Our target is a GLUG domain-containing protein from Bacillales, or possibly one domain of it: MNKDQNNISSIGGLVGKLNGGKIVNCSVEGTININGSATNVGSLVGSMDGGEIENSTANMKITILEDSVFSELKIVLEQINKVSERQDLIRLVDDMENSVGKPSFKEKYIAFVSNASAHSTLLSPFFSKLIEYIS

The site is a mostly helical stretch at its C-terminal end, and we start from this nanobody: QVQLQESGGGLVQPGGSLRLSCAASGLTVSGHKVSWYRQAPGKERELVATTSTSGSSTQYADSVKGRFTISRDNAKNTVSLQMNSLKPEDTAVYYCNLLDLRGYLLHEYWGQGTQVTVSS

Structure prediction before any mutation:
């Protein structure tokens, strides 16, 4: 049994978690952008362990913004002190990201690792994740 | 020495089925990204199906989704492609591909290919 299943975040358009009380005659409309993962997501209430909801509505657009290997990689590349080298490598990361879903991704990966070889220890957590995009 | 050997190709009527197999030697299919590609005459080689390095996810070309199934058999050290409801458009040479990542260096292995012909 995995204890991590009990680390739940609750996100709702009006209330994330309702443990009691009342939501009455409420109306909410808008957009929820979630950066990362969430477990209990609702237009009005994310999770409810008690209380009442009466005569209330929600019209929400819920968008989950995925962490990307490419954004994480660019953050790590900021540790490279030489500005021109850092900028060149970031450009190559953008080239890979723009090639996702295309056969050209493999060529962009090879170009990146060829230019990043001096930093292979720093970048070692990323190589196995990146090859998953080769198609 | 790593080698990939495809088998199971042949001539089949539209609506028929074939099962392709890719046998690996020199390394295990477990822990590696293994894919099936195909190339029809006069066309570029295209991805058909792939498994992730962990084996936990699979991806398919839109043209074969729902008809083809990729599977891995770690005990036999093989990757298979079950092809159902075959169409003339599926006629191609099918290639097994394996990616072996050593550090940052990518080693790519290809089989010799097996011909699949779908003809009425």
């Amino acid at each position: 049994m995995n204890k991590d299943q009990n680390n739940i975040s609750s996100i709702g358009g009006l209330v994330g978690k309702l443990n009691g009380g009342k939501i009455v005659n409420c109306s909410v409309e808008g957009t929820i952008n979630i950066n990362g993962s969430a477990t209990n997501v609702g237009s009005l209430v994310g999770s409810m362990d008690g209380g009442e909801i009466e005569n209330s509505t929600a019209n929400m657009k819920i968008t989950i913004l995925e962490d990307s290997v490419f954004s994480e990689l660019k953050i790590v590349l900021e540790q490279i002190n030489k500005v021109s080298e850092r900028q060149d490598l970031i450009r190559l990361v953008d080239d890979m990201e723009n090639s996702v879903g295309k056969p050209s991704f493999k060529e962009k990966y090879i170009a990146f690792v060829s230019n990043a070889s001096a930093h292979s220890t720093l970048l070692s957590p990323f190589f196995s994740k990146l090859i998953e995009y080769i198609s | 020495q790593v080698q990939l050997q495809e088998s199971g190709g042949g001539l089949v009527q539209p609506g028929g089925s074939l099962r392709l197999s890719c046998a690996a030697s020199g390394l295990t299919v477990s822990g590696h990204k293994v894919s099936w590609y195909r190339q029809a005459p006069g066309k570029e080689r295209e991805l058909v199906a792939t498994t992730s390095t962990s084996g936990s996810s699979t991806q398919y070309a839109d043209s074969v989704k729902g008809r083809f199934t990729i599977s891995r058999d770690n005990a036999k050290n093989t990757v298979s492609l079950q092809m159902n409801s075959l169409k003339p458009e599926d006629t191609a040479v099918y290639y097994c591909n394996l990616l072996d990542l050593r550090g940052y260096l990518l080693h790519e292995y290809w089989g010799q290919g097996t011909q699949v012909t779908v003809s009425s």

Every structure here is computed rather than measured, as is every judgment that binding rises, falls or holds. Numbering runs sequentially along each chain, not by an antibody scheme. Edited residues are always the binder's, and the residues they touch are the target's.

## Design 1

We begin with arginine in place of His32 and serine in place of Tyr104. His32 has no lasting contact, while Tyr104, in CDR3, lies against Val113, Ser117, Ser120 and Phe127. Predicted affinity stands about level with the start, which remains the current lead. Serine keeps Val113, Phe127 and a backbone hydrogen bond to Tyr109, so the ring may be dispensable.

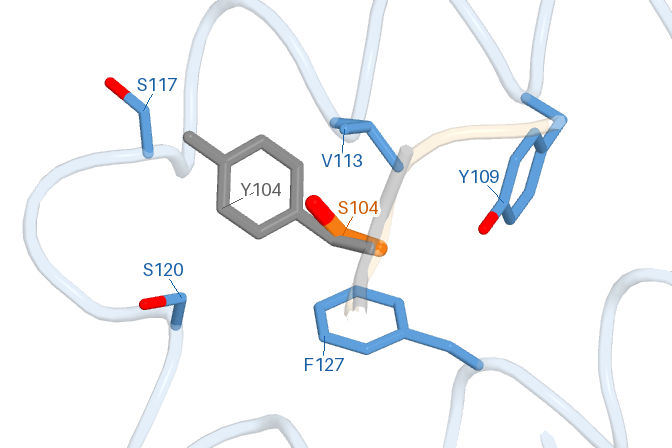
Serine (orange) in place of Tyr104 (gray), with target residues including Tyr109, Val113 and Phe127 in blue. Dashes in these pictures mark polar contacts in a single prediction; the discussion ignores those that don't recur across predictions.

## Design 2

Next come valine in place of Lys33, CDR1's salt-bridge partner for Glu132, and serine in place of Thr51, which lacks stable contacts. This mutant is predicted to bind far less avidly. It cannot be placed reliably, so blaming the missing charge is only a guess.

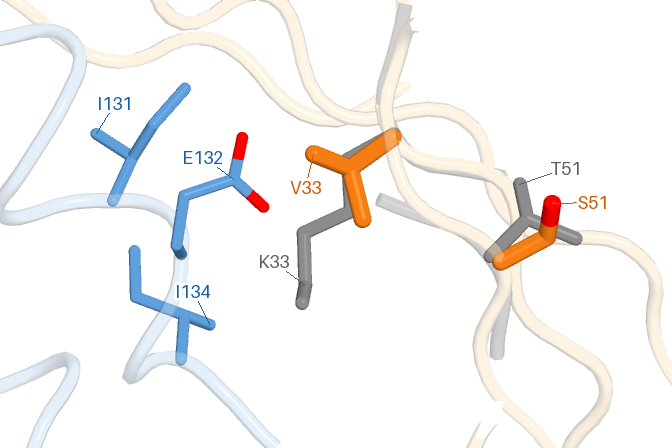
Valine 33 and serine 51, overlaid on the earlier pose, with target Ile131, Glu132 and Ile134.

## Design 3

Now we have methionine in place of Leu101, which touches Phe127, Ser128 and Ile131, and isoleucine in place of Leu106, which touches Tyr109. The computed verdict is a large loss. No trustworthy pose emerges. Both edits stay hydrophobic, so shape may matter.

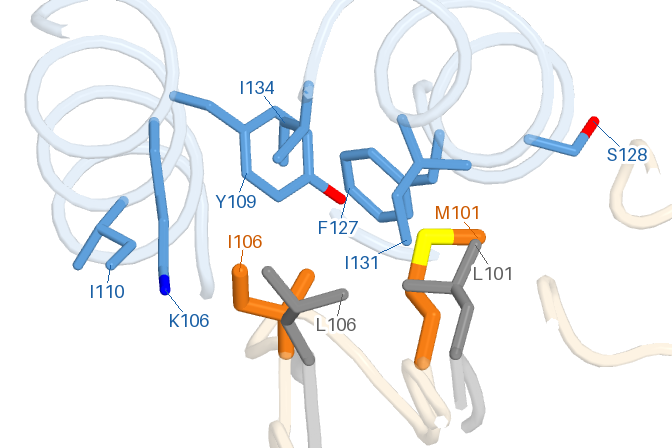
Methionine 101 and isoleucine 106, with target Tyr109, Phe127 and Ile131.

## Design 4

Take serine in place of Thr51, in CDR2, and glutamate in place of Arg102, in CDR3. Neither original engages the target steadily. Predicted binding improves, and this becomes the current lead.

The new residues make no steady contact either. Elsewhere, binder Leu106 gains target Lys106 and Ile134, while binder Lys33 loses its salt bridge and hydrogen-bonds to Ile131's backbone. The effect looks indirect, and we cannot credit either edit alone.

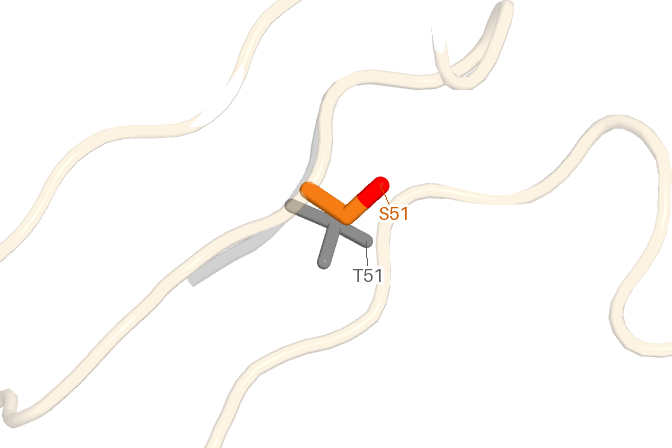
Serine in place of Thr51, with no target residue near enough to draw.

## Design 5

Here we have valine in place of Lys33, which hydrogen-bonds to the backbones of Ile131, Glu132 and Ile134, and isoleucine in place of Leu105, which has no regular partner. Modelled affinity improves, and both edits carry forward.

The pose shifts, with valine against Ile131 and Ile134. Binder Ser35 and Tyr37 now hydrogen-bond to target Lys106, and binder Leu47 meets Pro103, though some older contacts go. Valine plausibly suits those hydrophobic isoleucines, but design 2 suggests that it depends on the surrounding sequence.

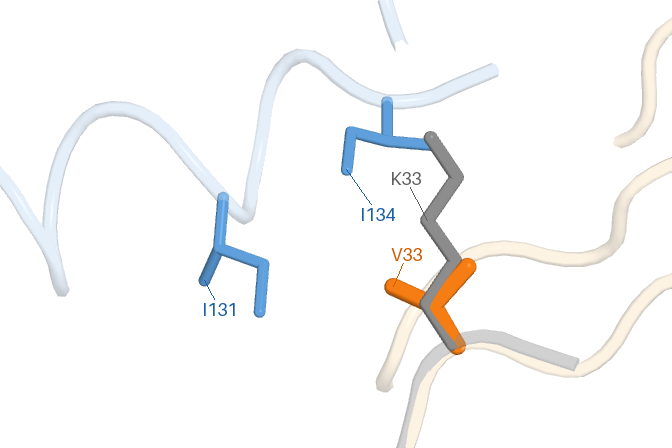
Valine in place of Lys33, with target Ile131 and Ile134 and the old binder overlaid on the new pose.

## Design 6

Consider arginine in place of Tyr104, now resting on Ser120 and Phe127, and aspartate in place of Glu108, which grazes Lys106 and Ile110. Predicted affinity stands far below the current lead's. The pose is uncertain, though a charge may sit poorly beside the target's Phe127.

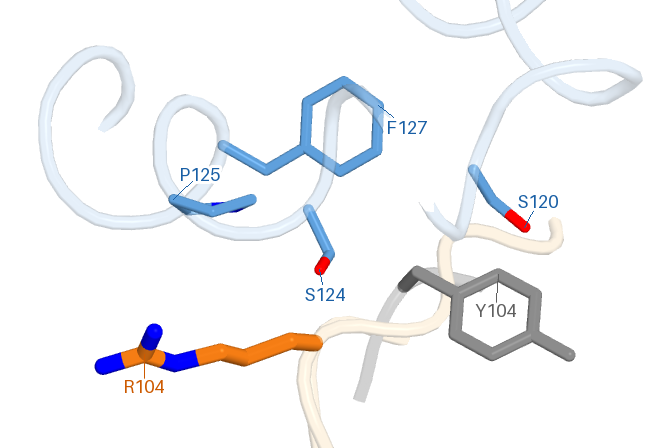
Arginine in place of Tyr104, with target Ser120, Ser124, Pro125 and Phe127.

## Design 7

We return to arginine in place of His32, still without a steady partner, and serine in place of Tyr104, which touches Ser120 and Phe127. This mutant is expected to bind more avidly, and becomes the current lead. Serine retains Phe127, and binder Thr53 gains Ile131. The same pair is neutral in design 1, so the benefit may depend on the shifted pose.

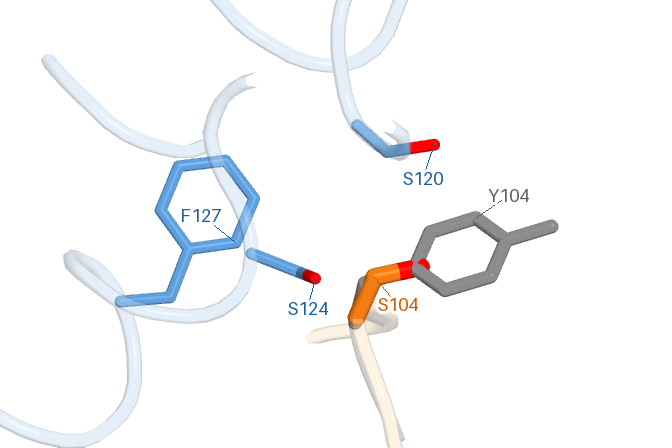
Serine in place of Tyr104, with target Ser120, Ser124 and Phe127.

## Design 8

Next is aspartate in place of Ser57, which hydrogen-bonds to Ser135, with valine in place of Leu101, which rests on Phe127 and Ser128. The predicted verdict is a heavy loss. Aspartate only brushes Ser135, and valine trades Ser128 for Ile131. The missing hydrogen bonds or the shorter side chain could be responsible.

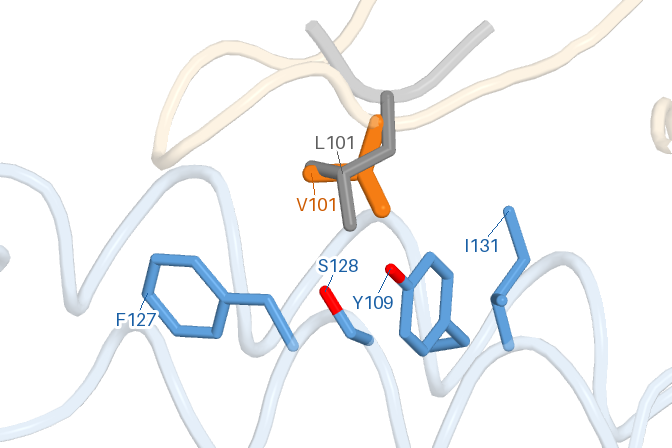
Valine in place of Leu101, with target Phe127, Ser128 and Ile131.

## Design 9

Now take threonine in place of Ser52, whose backbone hydrogen-bonds to Ser135, and arginine in place of Leu101, against Phe127 and Ser128. Computed binding worsens sharply. Those contacts survive and others appear, although binder Thr53 and Leu99 lose packing against Glu132 and Tyr109 respectively. Perhaps a charge in this hydrophobic spot costs more than the additions repay.

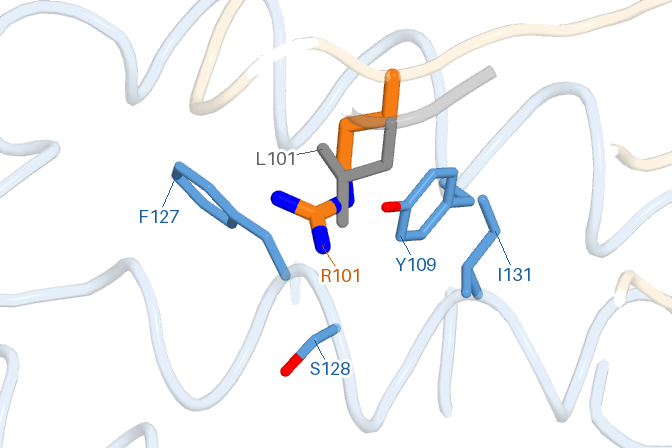
Arginine in place of Leu101, with target Tyr109, Phe127 and Ser128.

## Design 10

This design has serine in place of Asn97, which hydrogen-bonds to Lys106, and isoleucine in place of Leu101, on Phe127 and Ser128. Predicted affinity is greatly reduced. Serine hardly reaches Lys106, and isoleucine, like valine, exchanges Ser128 for Ile131. Either the lost bond or branching near the backbone may be costly.

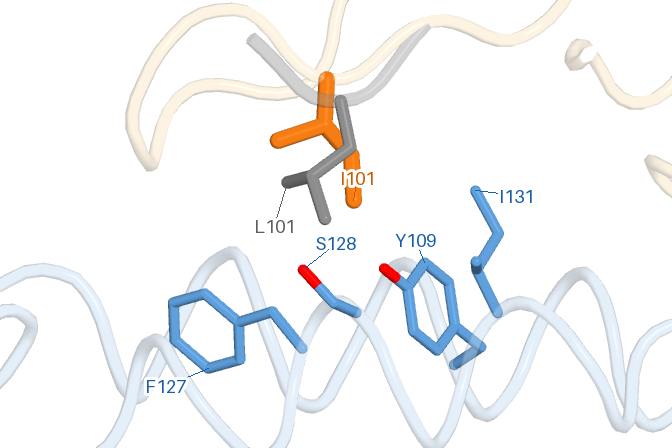
Isoleucine in place of Leu101, with target Phe127, Ser128 and Ile131.

## Design 11

Here comes isoleucine in place of Thr50, which touches Ser135, with tyrosine in place of Leu106, which lies along Tyr109, Ile110 and Val113. Modelled affinity falls far below the current lead's. There is no dependable pose to inspect, but tyrosine may be too bulky for that helix face.

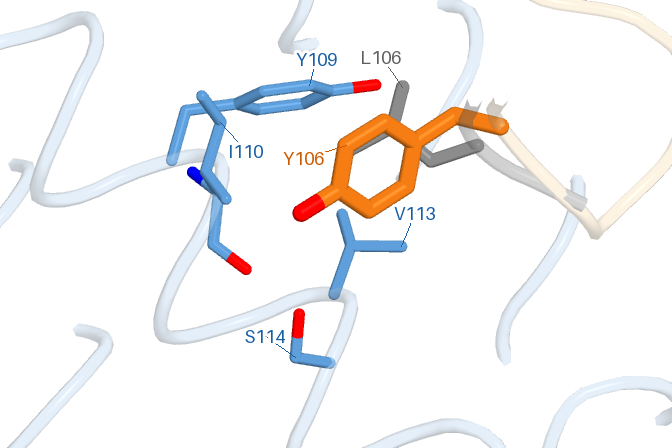
Tyrosine in place of Leu106, overlaid on the earlier pose, with target Tyr109, Ile110 and Val113.

## Design 12

Consider glutamate in place of Leu99, against Lys106, Tyr109 and Ile110, and phenylalanine in place of Leu101, against Phe127 and Ser128. This mutant is predicted to bind much more weakly. Its placement is unresolved; a buried charge and an oversized ring are both plausible causes.

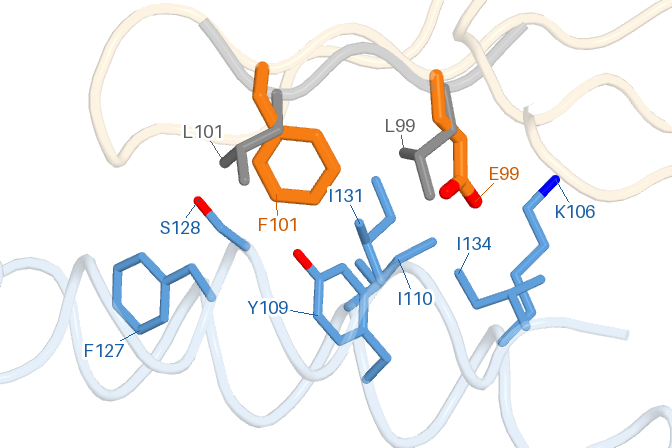
Glutamate 99 and phenylalanine 101, overlaid on the earlier pose, with target Lys106, Tyr109 and Phe127.

## Design 13

Next are threonine in place of Ser51, which skims Ser135, and aspartate in place of Ser104, which touches Phe127. The computed verdict is a loss. Threonine still skims Ser135, while aspartate keeps Phe127 and adds a hydrogen bond to Ser120. These contacts do not explain the decline.

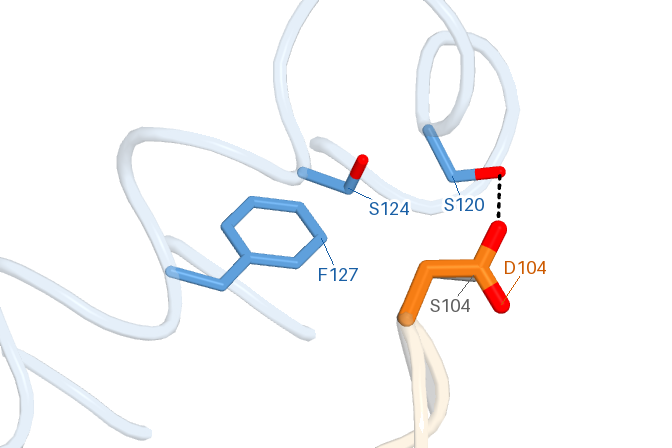
Aspartate in place of Ser104, with target Ser120, Ser124 and Phe127.

## Design 14

Take isoleucine in place of Val33, on Ile131 and Ile134, and glutamate in place of Asn97, hydrogen-bonded to Lys106. Predicted binding worsens. Isoleucine keeps both partners and glutamate forms a salt bridge with Lys106, but binder Thr53 loses Ile131. The larger side chains may disturb a close fit.

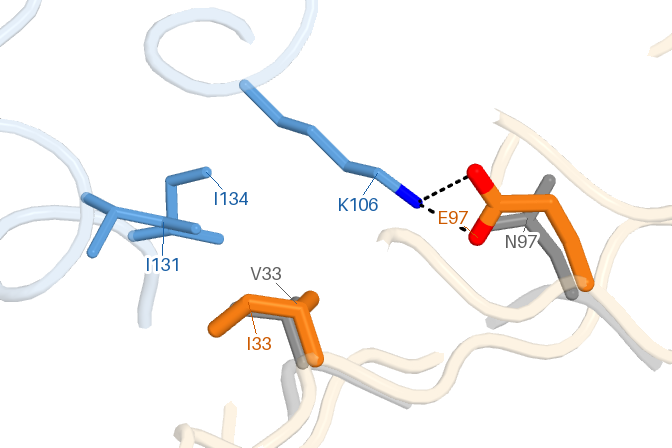
Isoleucine 33 and glutamate 97, with target Lys106, Ile131 and Ile134.

## Design 15

Now we have lysine in place of Val33, against Ile131 and Ile134, and threonine in place of Ser51, just reaching Ser135. Expected affinity is much reduced. The pose shifts: lysine regains its hydrogen bonds to the target backbone, but binder Ser35 and Tyr37 release Lys106, and Leu47 leaves Pro103. That appears to be a poor trade.

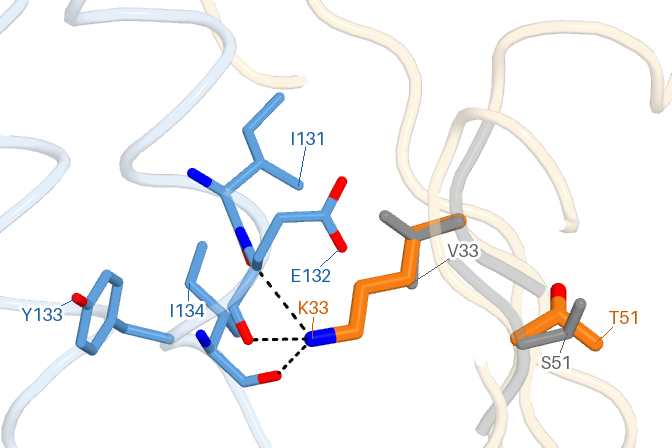
Lysine 33 and threonine 51, with target Ile131 through Ile134 and the old binder overlaid on the new pose.

## Design 16

This design puts arginine in place of Ser104, beside Phe127, and proline in place of Leu106, along Tyr109, Ile110 and Val113. Predicted affinity stands far below the current lead's. No pose is convincing. Proline may distort CDR3, and arginine may again be unwelcome.

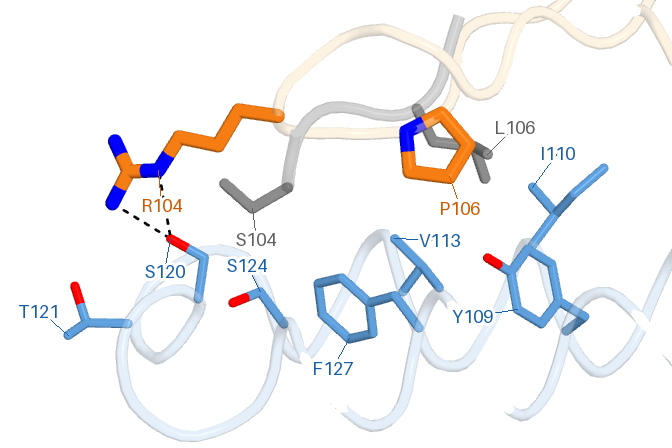
Arginine 104 and proline 106, with target Tyr109, Ile110, Val113 and Phe127.

## Design 17

Here is lysine in place of Val33, on Ile131 and Ile134, with serine in place of Thr53, which touches Ile131 and hydrogen-bonds to Glu132. This mutant is predicted to bind far less avidly. Serine still bonds to Glu132, but the pose shifts and sheds the same Lys106 and Pro103 contacts as in design 15. That casts suspicion on the shared lysine.

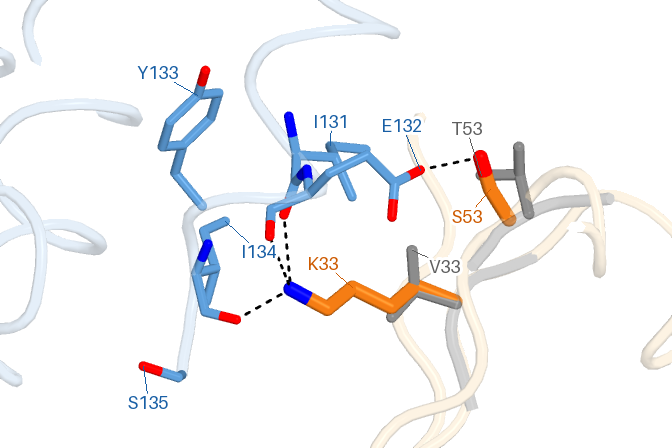
Lysine 33 and serine 53, with target Ile131 through Ser135 and the old binder overlaid on the new pose.

## What this target wants

The best overall is design 7, confidently modelled and predicted to bind far better than the start. It carries Arg32, Val33, Ser51, Glu102, Ser104 and Ile105: QVQLQESGGGLVQPGGSLRLSCAASGLTVSGRVVSWYRQAPGKERELVATSSTSGSSTQYADSVKGRFTISRDNAKNTVSLQMNSLKPEDTAVYYCNLLDLEGSILHEYWGQGTQVTVSS

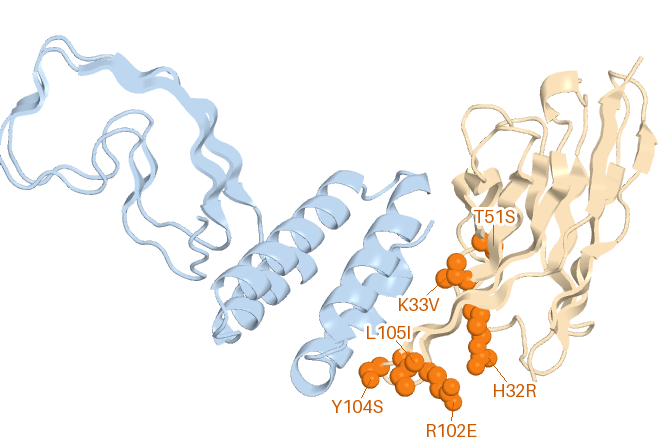
The whole final complex, target pale blue and binder pale orange, with side chains that differ from the start as orange spheres.

The edits all come in pairs, so single-position lessons are inferences. The predictions favor hydrophobic side chains of moderate size: binder Leu99 and Leu106 on the target's Tyr109 and Ile110, Leu101 on Phe127, and, in this sequence context, Val33 on Ile131 and Ile134.

Around these they favor neutral hydrogen-bonding partners: binder Ser35, Tyr37 and Asn97 for target Lys106, Thr53 for Glu132, and Ser52 and Ser57 for Ser135. A small, uncharged serine suits binder position 104. They argue against a charge there, against replacing those three leucines, and against restoring Lys33 once the pose has shifted.